# Fitting a nanobody to the helices of an HPt domain

How does a binder cover greasy side chains that have charged neighbors? That is the problem posed by this site on an HPt domain-containing protein from Marinobacter. Its mostly helical surface mixes leucines, valines and a methionine with glutamates, an aspartate and an arginine. Burying the first group is usually favorable, while burying the second without polar partners is costly.

The target sequence: MNDKPHLDEEALAELKDVMEEEFDVLIQTYLADSRSRIESLEQALSENNPDIFAKTAHSFKGSSINIGAPRLGQVCFEAEKLGKAGALEQAPAVLEQIYTEFREVQQRLENFG

The starting nanobody: QVQLVESGGGLVQAGGSLRLSCAASGNIYRILMSGWYRQTPGSQRELVATIVALAPGSAGNTNYVDSVKGRFTISGDNAKNTVYLQMSSLKPEDTAVYYCNLLGLGEDDDRYYRYWGQGTQVTVSS

Here is the predicted structure of the unmutated complex.
Amino acid sequence: MNDKPHLDEEALAELKDVMEEEFDVLIQTYLADSRSRIESLEQALSENNPDIFAKTAHSFKGSSINIGAPRLGQVCFEAEKLGKAGALEQAPAVLEQIYTEFREVQQRLENFG
Amino acid sequence: QVQLVESGGGLVQAGGSLRLSCAASGNIYRILMSGWYRQTPGSQRELVATIVALAPGSAGNTNYVDSVKGRFTISGDNAKNTVYLQMSSLKPEDTAVYYCNLLGLGEDDDRYYRYWGQGTQVTVSS
């Protein structure tokens, strides 16, 4: 059960205050990087490459925590654990959770402020 | 505590080149964004170039203001905690004080802080 918020809005408000005009640059960079990481996760799964799957999930987890998306960070952590364990038969389910949560995060980030 | 020191500014003829350096010291746990800004008297500070690196191991994404694209290159050296701005094909309108900036985690809490250098003067004569 994931009870983390989609966005840590207090942390995001703090980042926005610190970054002023450049907050949008950070957000758009995160969204583009995230789309690229989702593509890499798909490719790693199709190639049955658990090492790349784990490394990509680890990176995605880190960026999601840094942007204030703790729920997406947690789902990425579950994906990382599957990759480290070589258990990619379970990866389609967790990848679907990543898609769903990323769309929620994207929507909220684009409407933030 | 983090201290930023710029160097490499000076007087140069139009069409010339300069390389600005910014060295950061102290404990920085995570730098999400580093960059260069410039300011002329009577104007707001303008973003010139940034590197955004959101995740561990990321090479980072660079961004430039349109007026410097193709002429300026931002780069970083994480082993030396250093950010550079290679400026070429300099024009008189590039004359400004250039400030190094970074966004990173503070030493004793989970808050991001924006650190600024004192600035270095770049003067481009025609």

Residues are numbered sequentially along each chain, not by an antibody scheme. Every structure and every change in binding here is a computational prediction, unconfirmed by measurement. Each step makes one or more substitutions in the nanobody and is compared with the best design so far.

## CDR1 and CDR2 against the helices

What does Leu54Ile do in CDR2? The leucine lies against the target's Leu26, Thr29, Tyr30 and Ser63, and its backbone hydrogen-bonds to Asn66. The design ranks about the same, so leucine stays. Isoleucine keeps the backbone bond and trades Thr29 for Ile67, apparently an even exchange between side chains of equal size.

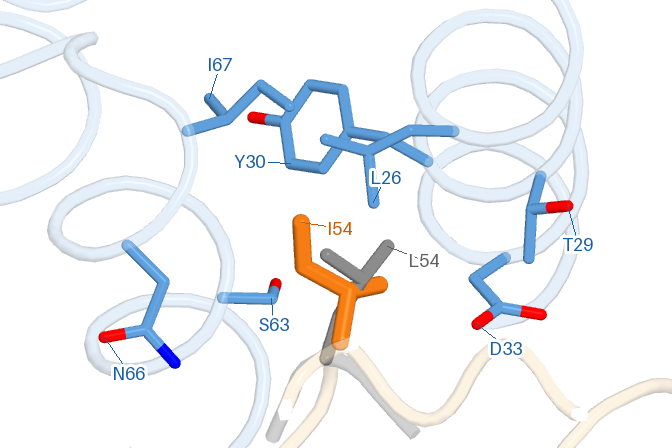
Leu54Ile near the target's Leu26, Thr29, Tyr30 and Ser63, with the old side chain gray, the new one orange and target residues blue. Only one of the repeated predictions is pictured each time, with dashes for its possible hydrogen bonds; the text goes by what most predictions agree on, which may be fewer bonds.

How does CDR1 respond to Leu32Pro? Leu32 rests on the target's Asn66. The predicted effect is strongly negative, and the complex cannot be placed with confidence. Proline restricts the backbone and removes an amide hydrogen, which may distort the loop.

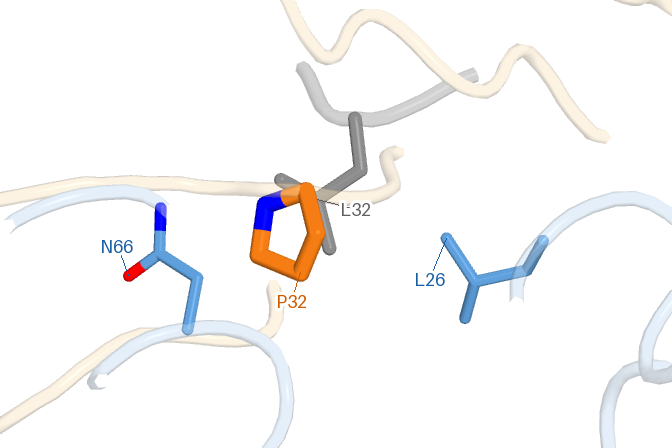
Leu32Pro beside the target's Leu26 and Asn66.

What about an aromatic ring, with Leu54Phe? This replaces the leucine nestled among the target's Leu26, Thr29, Tyr30 and Ser63. The design ranks worse. There is no reliable model of the new contacts, but a rigid ring may fit this space less well than a branched aliphatic chain.

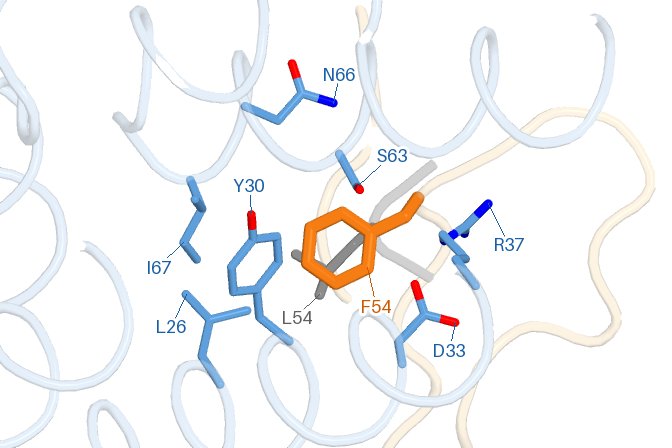
Leu54Phe among the target's Leu26, Tyr30, Ser63 and Ile67.

What happens when Val52Lys puts a charge in CDR2? Val52 touches the target's Thr29. The substitution is predicted to diminish binding sharply, and the binding orientation becomes uncertain. With the target's Val25 and Leu26 close by, a plausible cause is the cost of burying a charge against nonpolar surface.

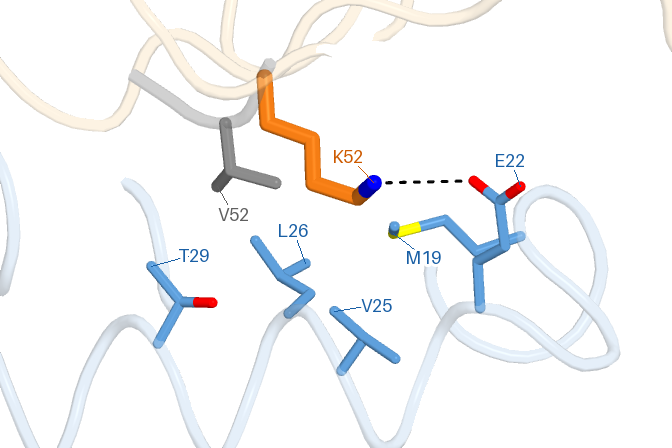
Val52Lys near the target's Val25, Leu26 and Thr29.

## From the Met19 patch to the Asp33 edge

How does shortening a CDR3 side chain with Leu103Val play out? Leu103 contacts the target's Leu15 and Met19. The design ranks better, and Val103 is carried forward. Valine sits on Val18 and Met19, while the binder's Leu32 moves from Asn66 to the target's Leu15. The binder's Val52 also reaches Leu26, and its Leu54 reaches Ile67. The smaller residue may let the nonpolar surfaces settle together.

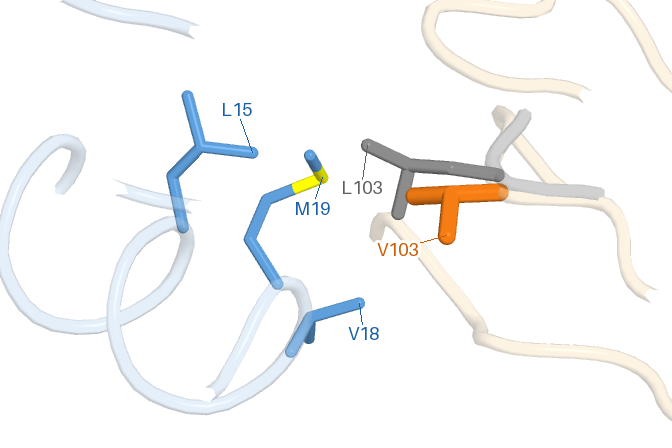
Leu103Val with the target's Leu15, Val18 and Met19.

What does Leu54Tyr do on this background? Leu54 now touches the target's Leu26, Thr29, Tyr30, Ser63 and Ile67. The predicted effect is negative. Tyrosine keeps most of those neighbors and hydrogen-bonds to Asp33, but loses Ile67. The new bond seems not to repay the cost of accommodating a ring.

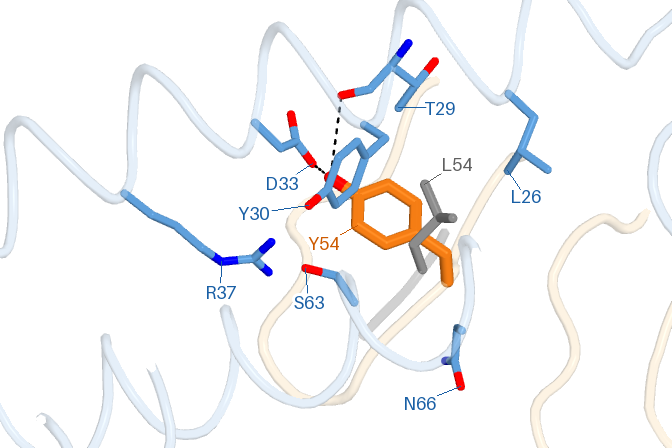
Leu54Tyr among the target's Leu26, Thr29, Tyr30, Asp33 and Ser63.

Does the added methyl group of Ser58Thr matter? Ser58, in CDR2, only grazes the target's Asp33 and Arg37. The ranking is essentially unchanged, and serine stays. Threonine merely brushes Arg37, so it probably adds too little surface to count.

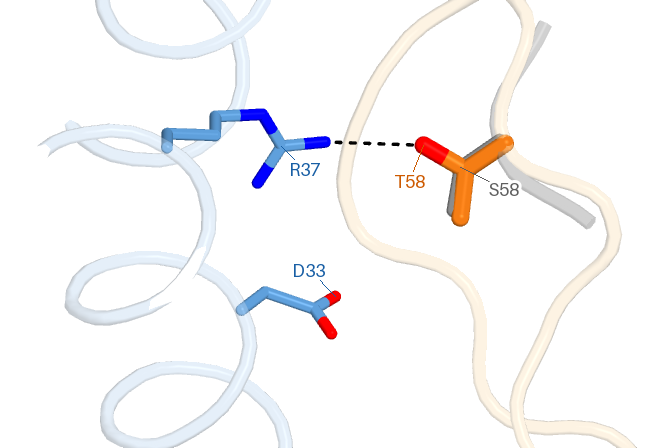
Ser58Thr beside the target's Asp33 and Arg37.

How do Val52Tyr, Val103Ala and Tyr113Met fare together? Val52 meets the target's Val25, Leu26 and Thr29, Val103 covers Val18 and Met19, and Tyr113 hardly reaches Val18. The design ranks far worse. Tyr52 keeps the same neighbors and Met113 remains peripheral, while Ala103 leaves Val18 and scarcely touches Met19. Lost packing at 103 or crowding at 52 could be responsible, but the effects cannot be separated.

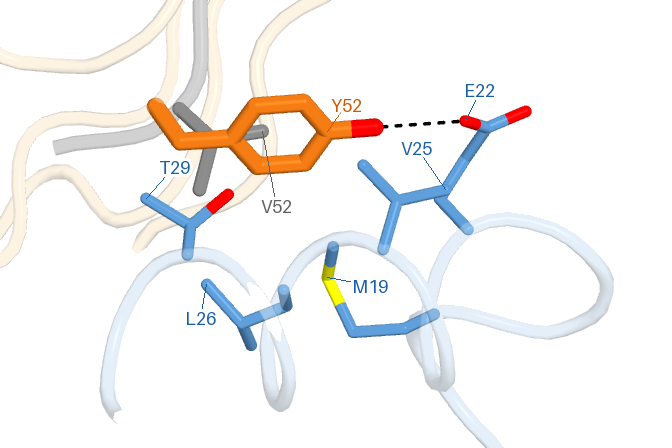
Val52Tyr near the target's Val25, Leu26 and Thr29.

What changes with Arg114His in CDR3? The arginine forms a salt bridge with the target's Glu22 and hydrogen-bonds to the backbone of Val18 and Met19. Predicted binding is greatly diminished. Histidine holds on to Val18 but loses the Met19 bond and the salt bridge, and the nanobody shifts on the target. Shorter and mostly uncharged, it probably cannot stand in for arginine's long reach and multiple hydrogen-bond donors.

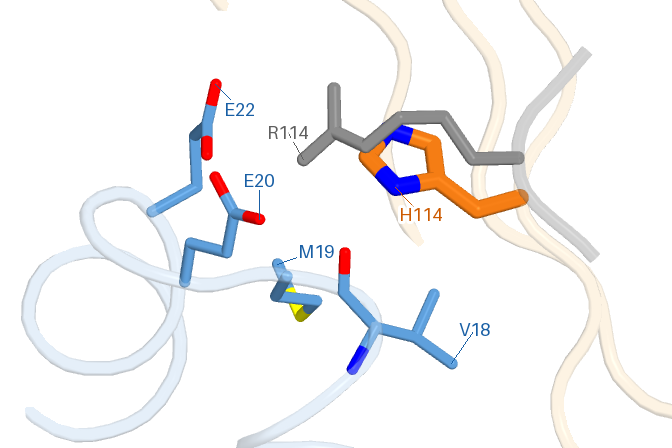
Arg114His with the target's Val18, Met19, Glu20 and Glu22.

## Around Asn66, Asp33 and Glu22

What comes of combining Arg30Gln, Ser58Ile and Tyr112Trp, one in each CDR? Arg30 skims the target's Asn66, Ser58 skims Asp33 and Arg37, and Tyr112 lies on Leu15. The predicted effect is strongly positive, and all three are carried forward. Gln30 remains marginal, but Ile58 presses against Asp33, Arg37 and Ser59, and Trp112 spans Leu15 and Asn66. Even charged residues have carbon stems to pack against, so the two larger side chains may help by covering more surface. This step alone cannot divide the credit.

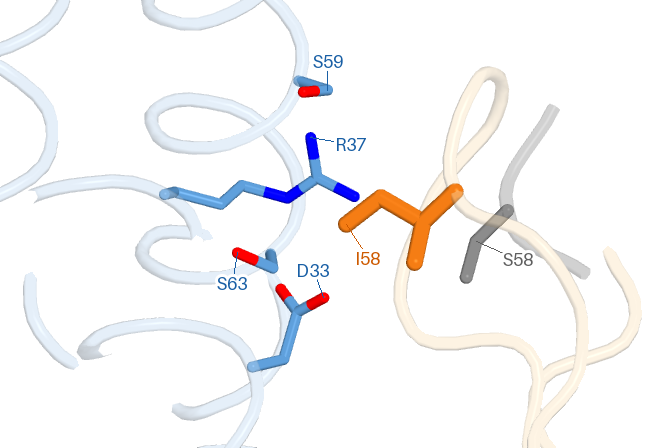
Ser58Ile beside the target's Asp33, Arg37 and Ser59.

What does a small polar residue do, with Leu54Ser? Leu54 now contacts the target's Thr29, Tyr30 and Asp33, and still has its backbone bond to Asn66. The design ranks worse. Serine keeps that bond and adds one to Asp33, but packs only against Tyr30, and the binder's Ile58 loses Asp33 and Arg37. Leucine's nonpolar bulk may support the neighboring loop residues as well.

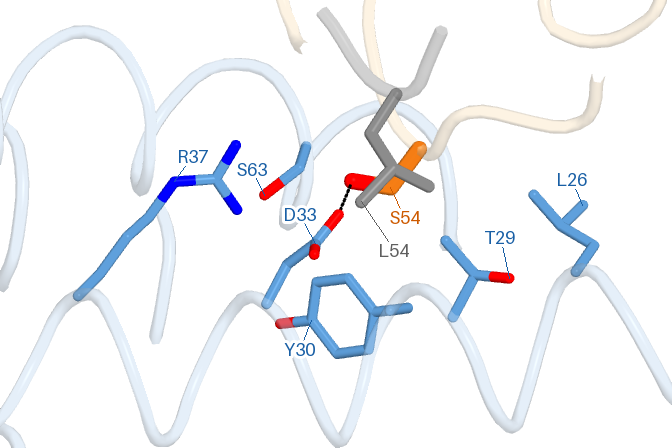
Leu54Ser near the target's Thr29, Tyr30 and Asp33.

How does Leu54Tyr behave with Ile58 nearby? The outgoing leucine again sits on the target's Thr29, Tyr30 and Asp33. This time the design ranks far worse. Tyrosine touches Asp33 and Ser63, but the backbone bond to Asn66 disappears, and the binder's Ala55 comes away from Gly62 and Ser63. The ring appears to push the loop out of position.

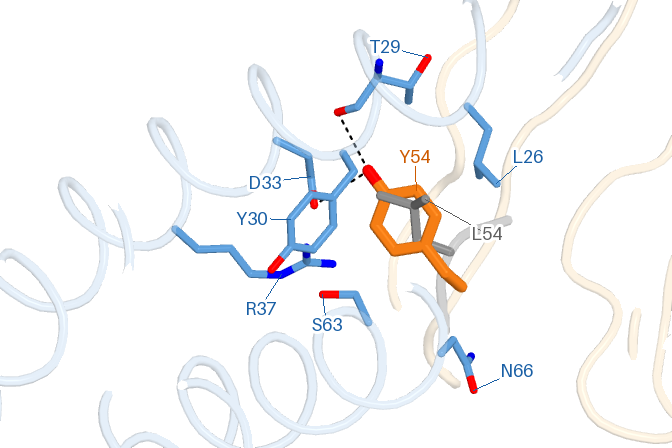
Leu54Tyr near the target's Tyr30, Asp33, Ser63 and Asn66.

What is the joint effect of Gln30Glu, Ser34Gln and Arg114Lys? Gln30 lightly touches the target's Asn66, Ser34 has no stable target contact, and Arg114 engages Glu22 and the backbone of Val18 and Met19. The set is predicted to diminish binding. Glu30 hydrogen-bonds to Asn66, and Gln34 still has no steady partner. Lys114 forms salt bridges with Glu20 and Glu22 but drops the Val18 backbone bond. That loss may matter, though the contacts single out no clear cause.

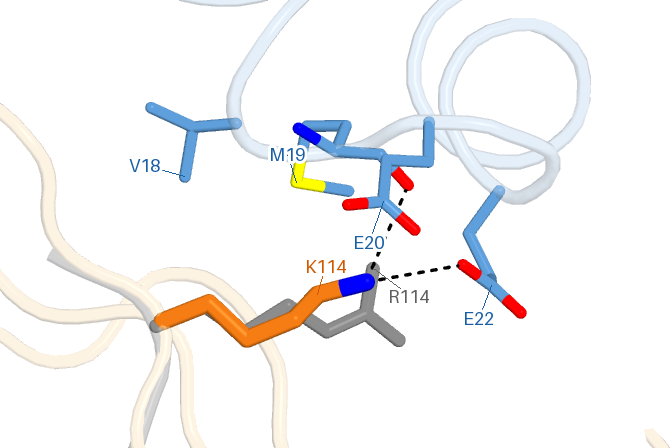
Arg114Lys with the target's Val18, Met19, Glu20 and Glu22.

## The faces under CDR2 and CDR3

What does one more carbon do, with Val52Ile? In the best design so far, Val52 packs only on the target's Thr29. The substitution is predicted to boost binding and is carried forward. Isoleucine reaches Val25 and Leu26 as well. It likely fills this nonpolar patch without lysine's charge or tyrosine's bulk.

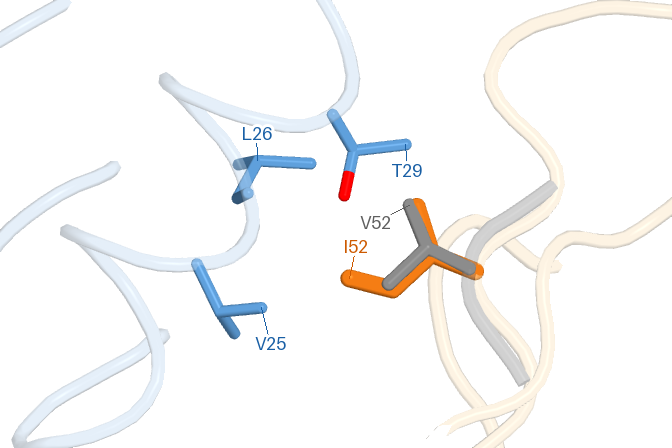
Val52Ile against the target's Val25, Leu26 and Thr29.

And one carbon fewer, with Ile58Val? Ile58 lies across the target's Asp33, Arg37 and Ser59. The design ranks worse. Valine retains only Arg37, which suggests that isoleucine's length matters and that it contributed to the earlier three-substitution gain.

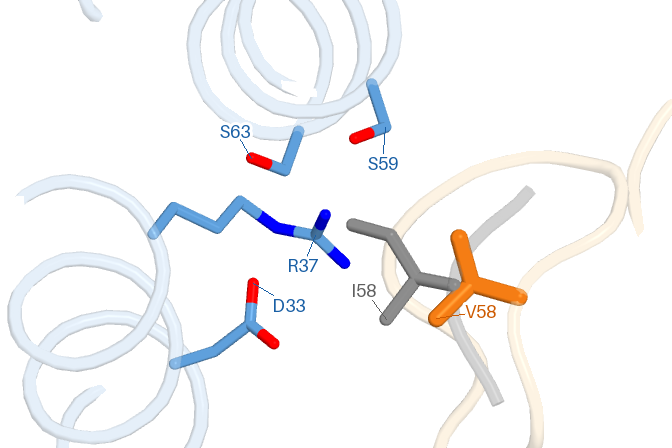
Ile58Val beside the target's Asp33, Arg37 and Ser59.

How do Leu54Tyr, Ile58Val and Tyr113Ser combine? Leu54 contacts the target's Thr29, Tyr30, Asp33 and Asn66, Ile58 covers Asp33, Arg37 and Ser59, and Tyr113 grazes Val18. The predicted effect is strongly negative. Tyr54 touches Tyr30 and Ser63 without the Asn66 bond, while Val58 and Ser113 make only glancing contact. Both CDR2 substitutions ranked worse individually and probably contribute here, leaving the role of Ser113 unknown.

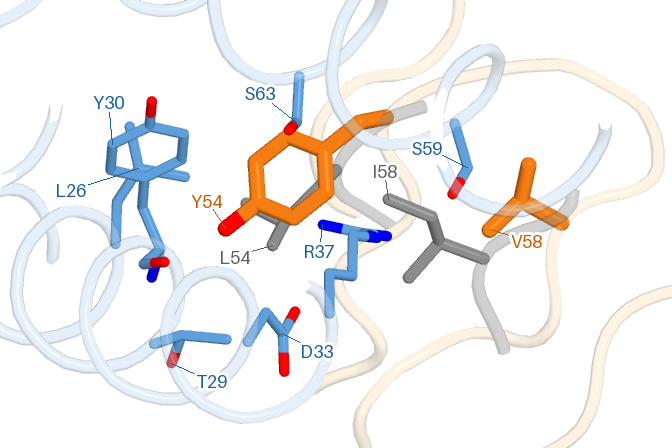
Leu54Tyr and Ile58Val near the target's Tyr30, Asp33, Arg37, Ser59 and Ser63.

What follows from Ser34Met, Ile58Thr and Arg114Lys? Ser34 has no lasting target contact, Ile58 rests on the target's Asp33, Arg37 and Ser59, and Arg114 holds Val18, Met19 and Glu22. The design ranks far worse. Met34 finds no steady partner, and Thr58 just brushes Arg37 and Ser59. Lys114 pairs with Glu20 instead of Glu22 and loses the Met19 bond. Weakening two separate patches could explain the drop, although no substitution is isolated.

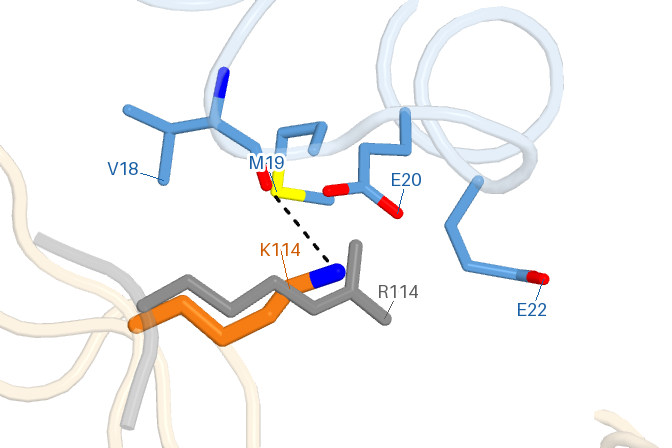
Arg114Lys near the target's Val18, Met19, Glu20 and Glu22.

What happens when Trp112Ile swaps an aromatic side chain for an aliphatic one? Trp112 stretches from the target's Leu15 to Asn66. The change is predicted to diminish binding greatly. Isoleucine keeps Leu15 and picks up Val18 but loses Asn66, and the binder's Val103 comes off Val18. The broad indole ring seems to bridge a gap that a compact side chain cannot.

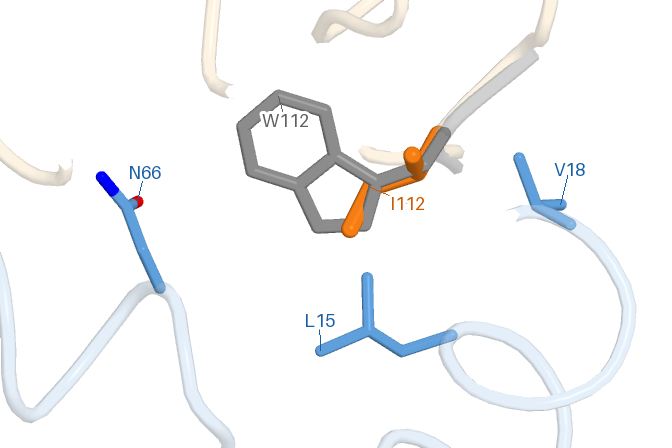
Trp112Ile with the target's Leu15, Val18 and Asn66.

## The interface as a whole

The best design overall carries Arg30Gln, Val52Ile, Ser58Ile, Leu103Val and Tyr112Trp. It ranks far better than the starting nanobody, and its interface is predicted with confidence.

Its sequence: QVQLVESGGGLVQAGGSLRLSCAASGNIYQILMSGWYRQTPGSQRELVATIIALAPGIAGNTNYVDSVKGRFTISGDNAKNTVYLQMSSLKPEDTAVYYCNLVGLGEDDDRWYRYWGQGTQVTVSS

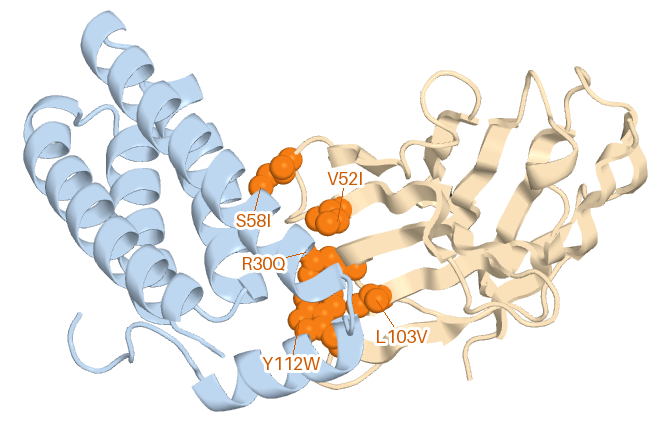
The final complex, with the target pale blue, the binder pale orange and the side chains that differ from the start as orange spheres.

In CDR2, the predictions favor medium-sized aliphatic side chains. Isoleucine at binder position 52 covers the target's Val25, Leu26 and Thr29, and isoleucine at 58 spans Asp33, Arg37 and Ser59. Leucine at 54 fits against Thr29, Tyr30 and Asp33 while its backbone bonds to Asn66. Isoleucine did about as well there in the starting design.

In CDR3, they favor a compact valine at 103 over the target's Val18 and Met19, and a broad tryptophan at 112 between Leu15 and Asn66. Arginine at 114 is the preferred polar anchor, joining Glu22 to the backbone of Val18 and Met19. The binder's Met33 and Tyr37 also engage Glu22 in the model, but were never varied.

The predictions argue against proline at binder position 32, lysine at 52, aromatic rings or serine at 54, shorter side chains at 58, isoleucine at 112 and histidine at 114. Lysine at 114 is also suspect, though it appeared only alongside other substitutions. On this surface, a new hydrogen bond is not expected to rescue a side chain that fits poorly.